What do you offer a tryptophan that sits on a patch with many small side chains around it? That is the puzzle set by the DUF7660 domain-containing protein from Rhodospirillales, whose sequence here may be only one domain of the whole.

Target sequence: MNEEDRLALSSKFQKQQEAVSNHEELSDFLADLLEAYDEGFFEEQSVTDYLGGMVALLAAMNSWARNVGYGPGAPEQPDWRWMARLLRAAFHHS

The binder is a small helical protein of 85 residues.

Starting binder sequence: GLFELFRRILGPSSARYERSYHEYFGPEGDPAAEAFLEKKLSELLASLSPSDSPESRRRRVLAIYVEAARLYDRGDDAALRRLAQ

The tryptophan is the target's W64. Around it lie the target's G52, G53, A56, A59 and A60, with E43 and D49 adding negative charge and H92, H93 and S94 forming a polar edge. The binder lays two helices here. From helix 2, Y24 rests on W64 and A60, E23 hydrogen-bonds to W64 and H93, and R19 forms a salt bridge with E43. From helix 4, R58 pairs with D49, and D73 hydrogen-bonds to N62 and S63. Every structure and every change in binding described here is a computer model's prediction, not something anyone has observed.

What happens if two neighbors on helix 4 change together, L62N/Y65M? In the starting design, the binder's L62 rests on the target's G52, while Y65 only grazes A56. By the model, this mutant is much more likely to bind, and both swaps carry forward. N62 still sits on G52 and now also hydrogen-bonds to its backbone; M65 lies near S94 without much contact. A polar side chain probably suits that exposed backbone better than a greasy one, but the two swaps come as a pair, so neither can claim the gain.

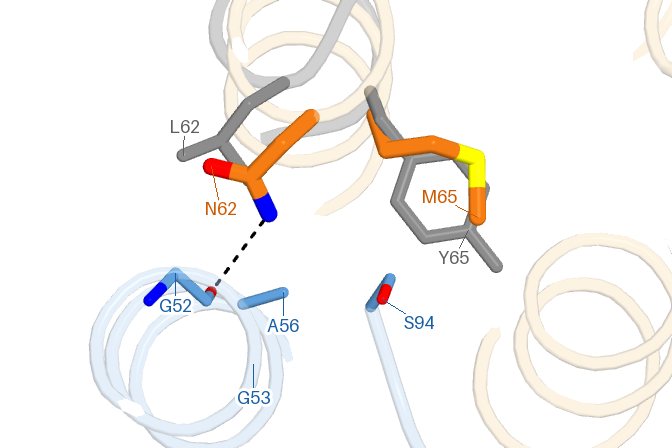
L62N and Y65M on the binder, old side chains in gray and new ones in orange, with the target's G52, G53, A56 and S94 in blue. Only one of the repeated predictions is pictured each time, with dashes for its possible hydrogen bonds; only those that persist from model to model count as bonds in the text.

Now helix 2. What if a negative charge becomes a positive one, E23K? E23 hydrogen-bonds to the target's W64 and H93 and rests on V68 and H93, while its own backbone bonds to N67. The mutant is less likely to bind, by the model. K23 keeps the backbone bond, lies against L57 and W64, and reaches the backbone of A89, but the side-chain bonds to W64 and H93 are gone. The reversed charge is a likely reason.

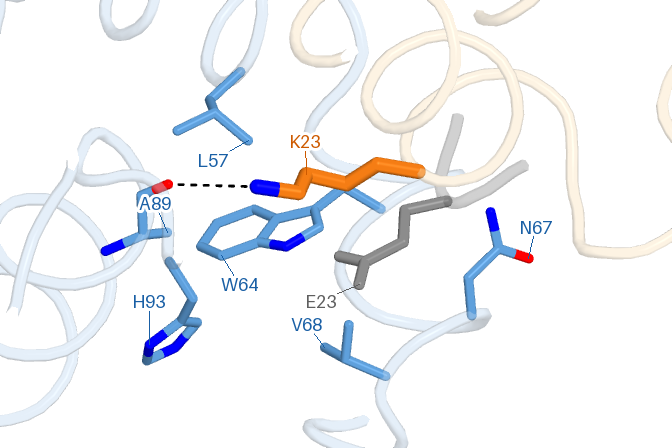
E23K, with the target's L57, W64, N67, V68, A89 and H93.

Can S20 grow while E55 turns aromatic, S20N/E55F? S20 hydrogen-bonds to the backbone of the target's S94, and E55 hydrogen-bonds to T48. The model makes this mutant much less likely to bind. N20 turns to H93 instead, F55 merely rests on T48, and the binder's R16 loses its bonds to Q45 and to the backbones of A90 and F91. Trading a charged side chain for a greasy ring beside a threonine may hurt, though the pair leaves the blame undivided.

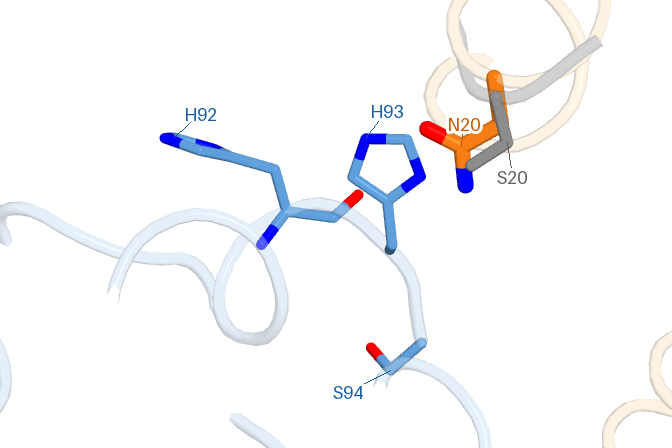
S20N, with the target's H92, H93 and S94.

Return to position 62. Asparagine and aspartate are nearly the same size, so does N62D matter? N62 sits on the target's G52 and hydrogen-bonds to its backbone. By the model, the swap leaves a mutant much less likely to bind, and its placement is too uncertain to read contacts from. What changes is the charge, and a new negative one is probably unwelcome on a patch that already holds D49 and E43.

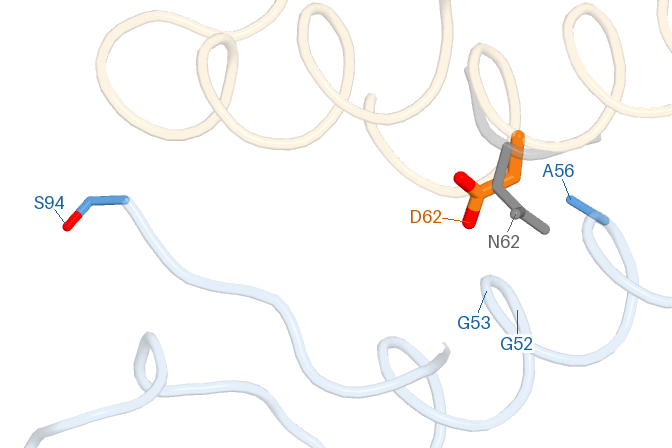
N62D, with the target's G52, G53, A56 and S94.

What if two polar residues of helix 2 become greasy, R16I/S20M? R16 is busy: it has a salt bridge with the target's E43, hydrogen bonds to Q45, S94 and the backbones of A90, F91 and H93, and packing against H92 and S94. S20 bonds to the backbone of S94. Much less likely to bind, says the model, which cannot place this mutant with confidence either. Neither new side chain can replace those polar bonds, which is the likely trouble, but the two losses can't be told apart.

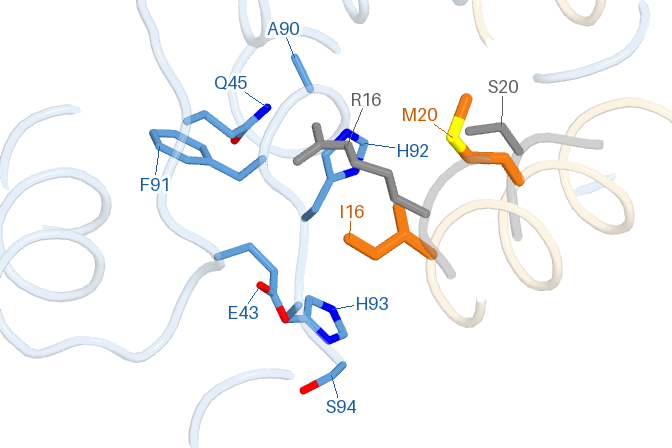
R16I and S20M, with the target's E43, Q45, A90, F91, H92, H93 and S94.

Suppose only R16 changes, and to the opposite charge: R16E. The contacts at stake are the ones just listed for R16. By the model this mutant, too, is much less likely to bind. E16 still bonds to S94 and lies against H92, H93 and S94, yet it now sits close to the target's E43, negative beside negative. Repulsion is the natural inference. S20 and Y24 also lose their bonds to the backbone of S94.

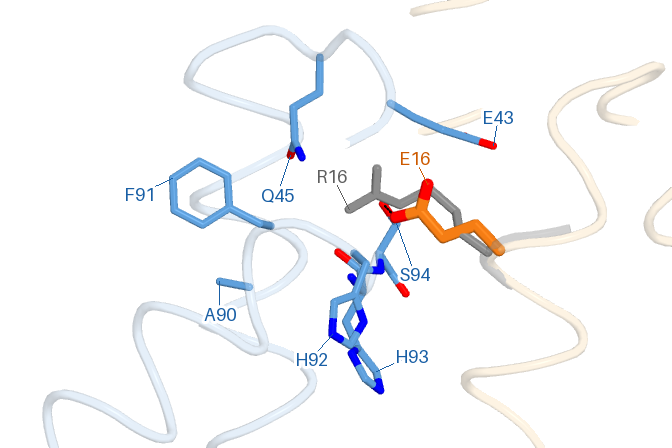
R16E, with the target's E43, Q45, A90, F91, H92, H93 and S94.

What about a residue that hardly meets the target? F25 merely brushes N67, and the swap is F25E. The model finds the mutant much less likely to bind, with no trustworthy pose. So slight a contact doesn't explain so large a drop. Perhaps the greasy ring matters to the binder's own packing, where a charge would be out of place.

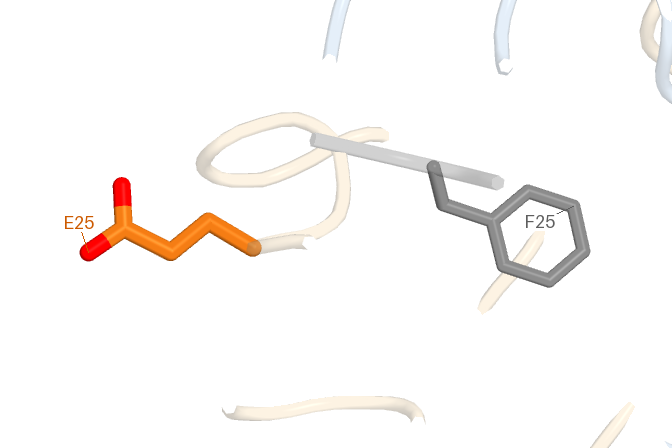
F25E, the variant laid onto the earlier design's pose, with no target residue close enough to be drawn.

And a loop residue with no lasting contact at all: what does D30S do? D30 touches nothing steadily on the target. By the model, the mutant is more likely to bind, so D30S joins L62N/Y65M in the best design so far. S30 touches nothing either, and no other contact shifts. A negative charge has gone, but the contacts don't say why that should help.

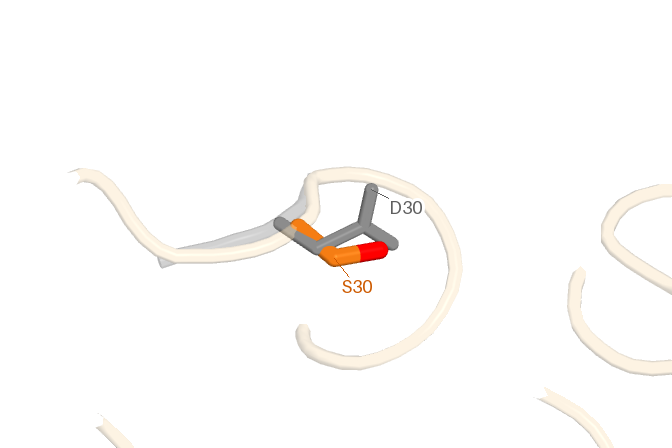
D30S, with no target residue close enough to be drawn.

Back on helix 4, can two charged residues turn greasy, E55V/R70L? E55 hydrogen-bonds to the target's T48, and R70 lies along A59. This mutant comes out much less likely to bind, by the model. L70 still covers A59, while V55 meets nothing steadily, and N62 loses its hold on G52. Valine can't replace glutamate's hydrogen bond, a plausible part of the loss, but the swaps were made together.

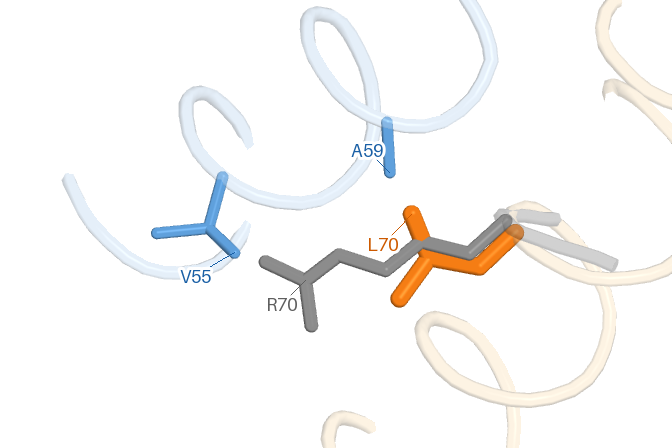
R70L, with the target's V55 and A59.

Does R16 need its charge, or will a smaller polar residue serve? Try R16N/R59L. In the best design so far, R16 pairs with the target's E43, bonds to S94 and to the backbones of A90, F91 and H93, and rests on H92. R59 scarcely meets T48. Again the model calls the mutant much less likely to bind. N16 only lies against H92 and H93, while L59 settles on T48. Asparagine is shorter and uncharged, so it can't rebuild the salt bridge; still, R59L may share the blame.

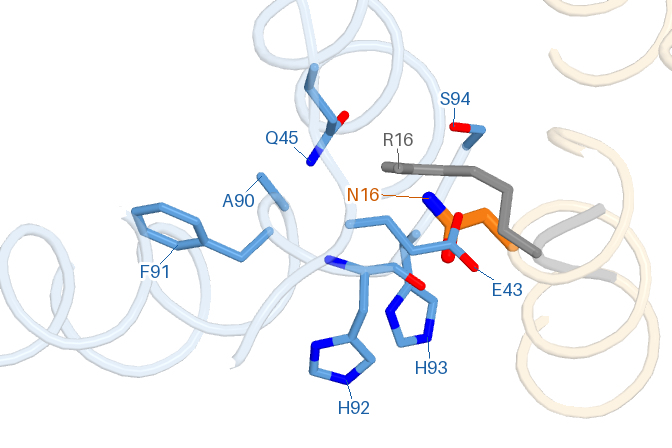
R16N, with the target's E43, Q45, A90, F91, H92, H93 and S94.

Then keep the positive charge: what of R16K/R19G? R16 has the same contacts as before, and R19 hydrogen-bonds to the backbone of H92. By the model the mutant is less likely to bind, though the drop is smaller than with the other swaps at position 16. K16 bonds to S94 and rests on it, but the rest of arginine's network is missing. G19, with no side chain, touches nothing steadily. Positive charge alone seems not to suffice, with the caveat that R19 has changed too.

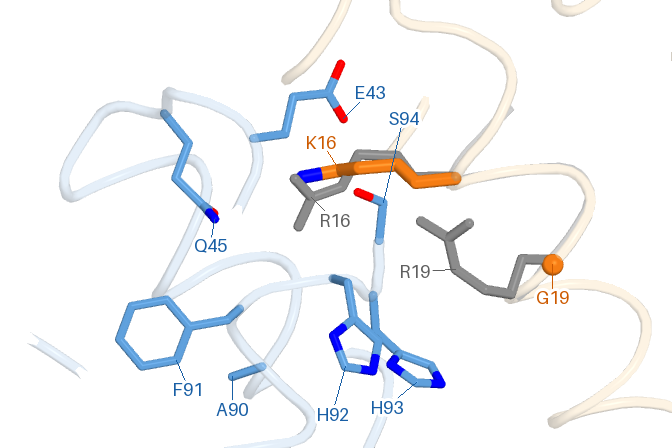
R16K and R19G, with the target's E43, Q45, A90, F91, H92, H93 and S94.

How much can one hydroxyl matter? Y17 rests on the target's S94, and Y17F removes only that group. The mutant is less likely to bind, by the model. F17 has no steady contact, and R16 drops its bonds to the backbones of A90 and F91, even as it pairs with D49 and R19 pairs with E43. Losing a polar group next to a serine is a reasonable suspect.

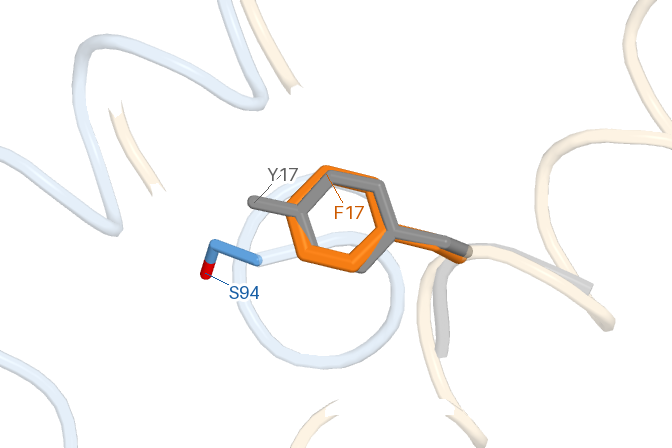
Y17F, with the target's S94.

In the loop before helix 4, what does one extra carbon do, D52E? D52 has no steady contact with the target. About as likely to bind as before, says the model, so the best design so far stands. E52 touches nothing either, though R19 now rests on H92. Both residues are acidic, so little has changed in kind.

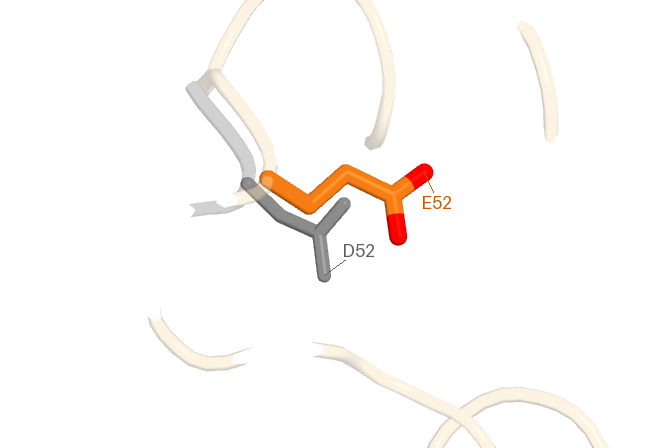
D52E, with no target residue close enough to be drawn.

At position 17 again, what if the hydroxyl stays and the ring goes, Y17S? The contact in question is Y17 against the target's S94. By the model, the mutant is less likely to bind. S17 is probably too small, for it hardly reaches S94. R16 also loses its bonds to the backbones of A90, F91 and H93.

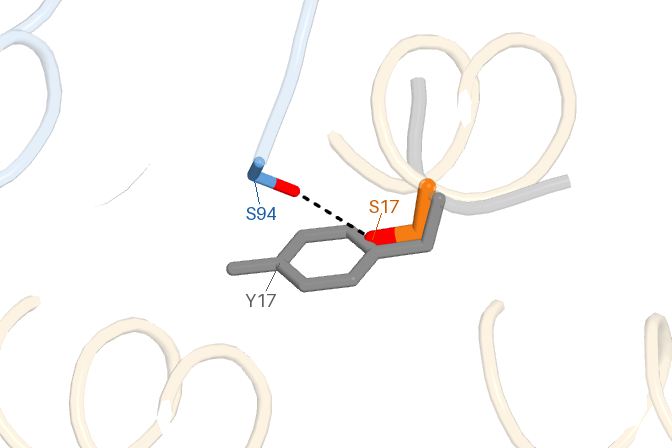
Y17S, with the target's S94.

Would more surface help against the target's alanines? A69 lies on A59 and A60, and A69F puts a large ring there. The model judges this mutant much less likely to bind. F69 does touch more, adding A56, but R16, R19 and S20 each lose a bond to the target's backbone. The ring is probably too bulky for so close a fit.

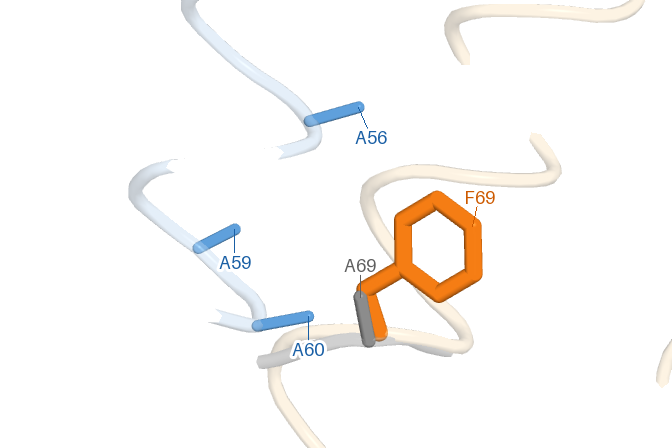
A69F, with the target's A56, A59 and A60.

What if a helix 4 residue facing away from the target is trimmed, V61A? V61 has no steady contact there. By the model, the mutant is more likely to bind, and V61A is carried forward. A61 makes no contact either; R19 gains packing on H92 while E23 loses its packing on H93. Such small shifts don't explain the gain.

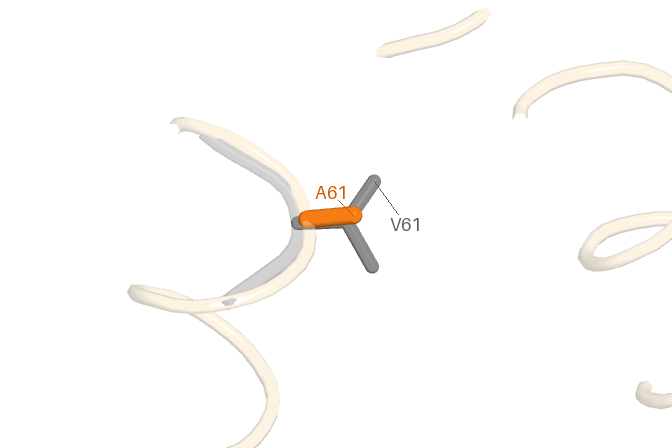
V61A, with no target residue close enough to be drawn.

Can position 62 take something large, N62Y? N62 still rests on the target's G52 and bonds to its backbone. Much less likely to bind, by the model, and no pose can be relied on. Tyrosine is far larger than asparagine, and beside a glycine that size is the likely problem.

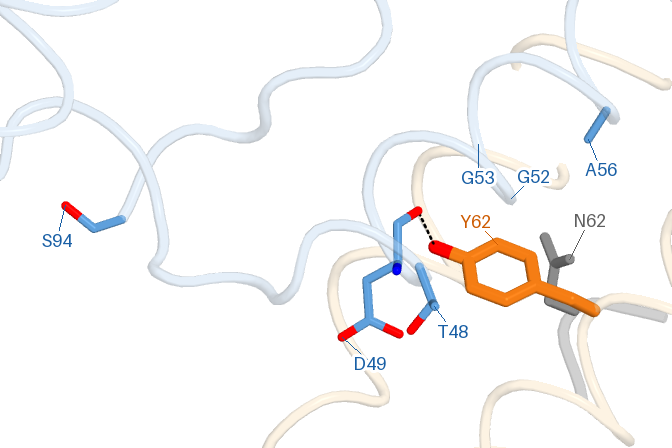
N62Y, with the target's T48, D49, G52, G53, A56 and S94.

And at position 17, does a still larger ring work, Y17W? Y17 rests on the target's S94. The model sees no real difference: the mutant is about as likely to bind as the best design so far, which therefore stays. W17 also rests on S94, and E55 picks up a bond to S46. Tryptophan, like tyrosine, is an aromatic with a polar group, which may be why it serves as well.

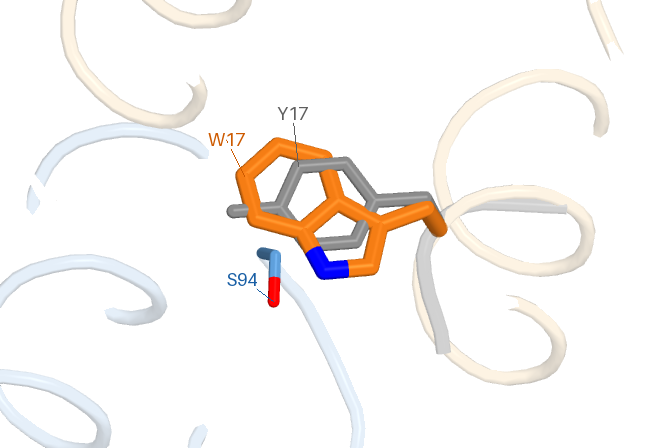
Y17W, with the target's S94.

So the best design overall carries L62N/Y65M, D30S and V61A, and by the model it is much more likely to bind than the starting design.

Final binder sequence: GLFELFRRILGPSSARYERSYHEYFGPEGSPAAEAFLEKKLSELLASLSPSDSPESRRRRANAIMVEAARLYDRGDDAALRRLAQ

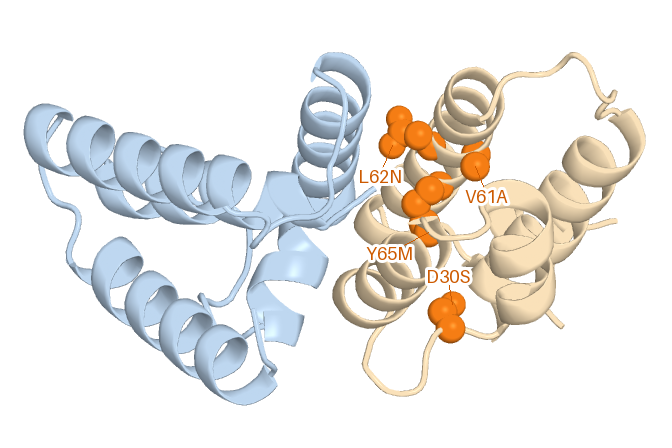
The whole final complex, target in pale blue and binder in pale orange, with the side chains that differ from the start as orange spheres.

What, then, does this target want from a binder? The predictions favor arginine at position 16, to bond with the loop and helix end around Q45, A90, F91, H93 and S94. Every replacement tried there does worse, and the acidic one, alone beside E43, does much worse. They favor glutamate at 23, for W64 and H93, and at 17 an aromatic with a polar group, resting on S94. At 62 they favor a small, neutral, polar side chain against G52: a negative charge or a large ring there is predicted to cost a lot. At 69, facing the alanines, they favor staying small.

Other advice is looser. S20 and E55 look worth keeping, but they changed only alongside other residues, as did R19 and R70, and M65 arrived with N62. Y24, R58 and D73 make some of the fullest contacts, with W64, D49 and N62 among their partners, yet no swap tests them. Away from the interface, the predictions warn against a charge at 25 and favor serine at 30 and alanine at 61, for reasons the contacts don't reveal.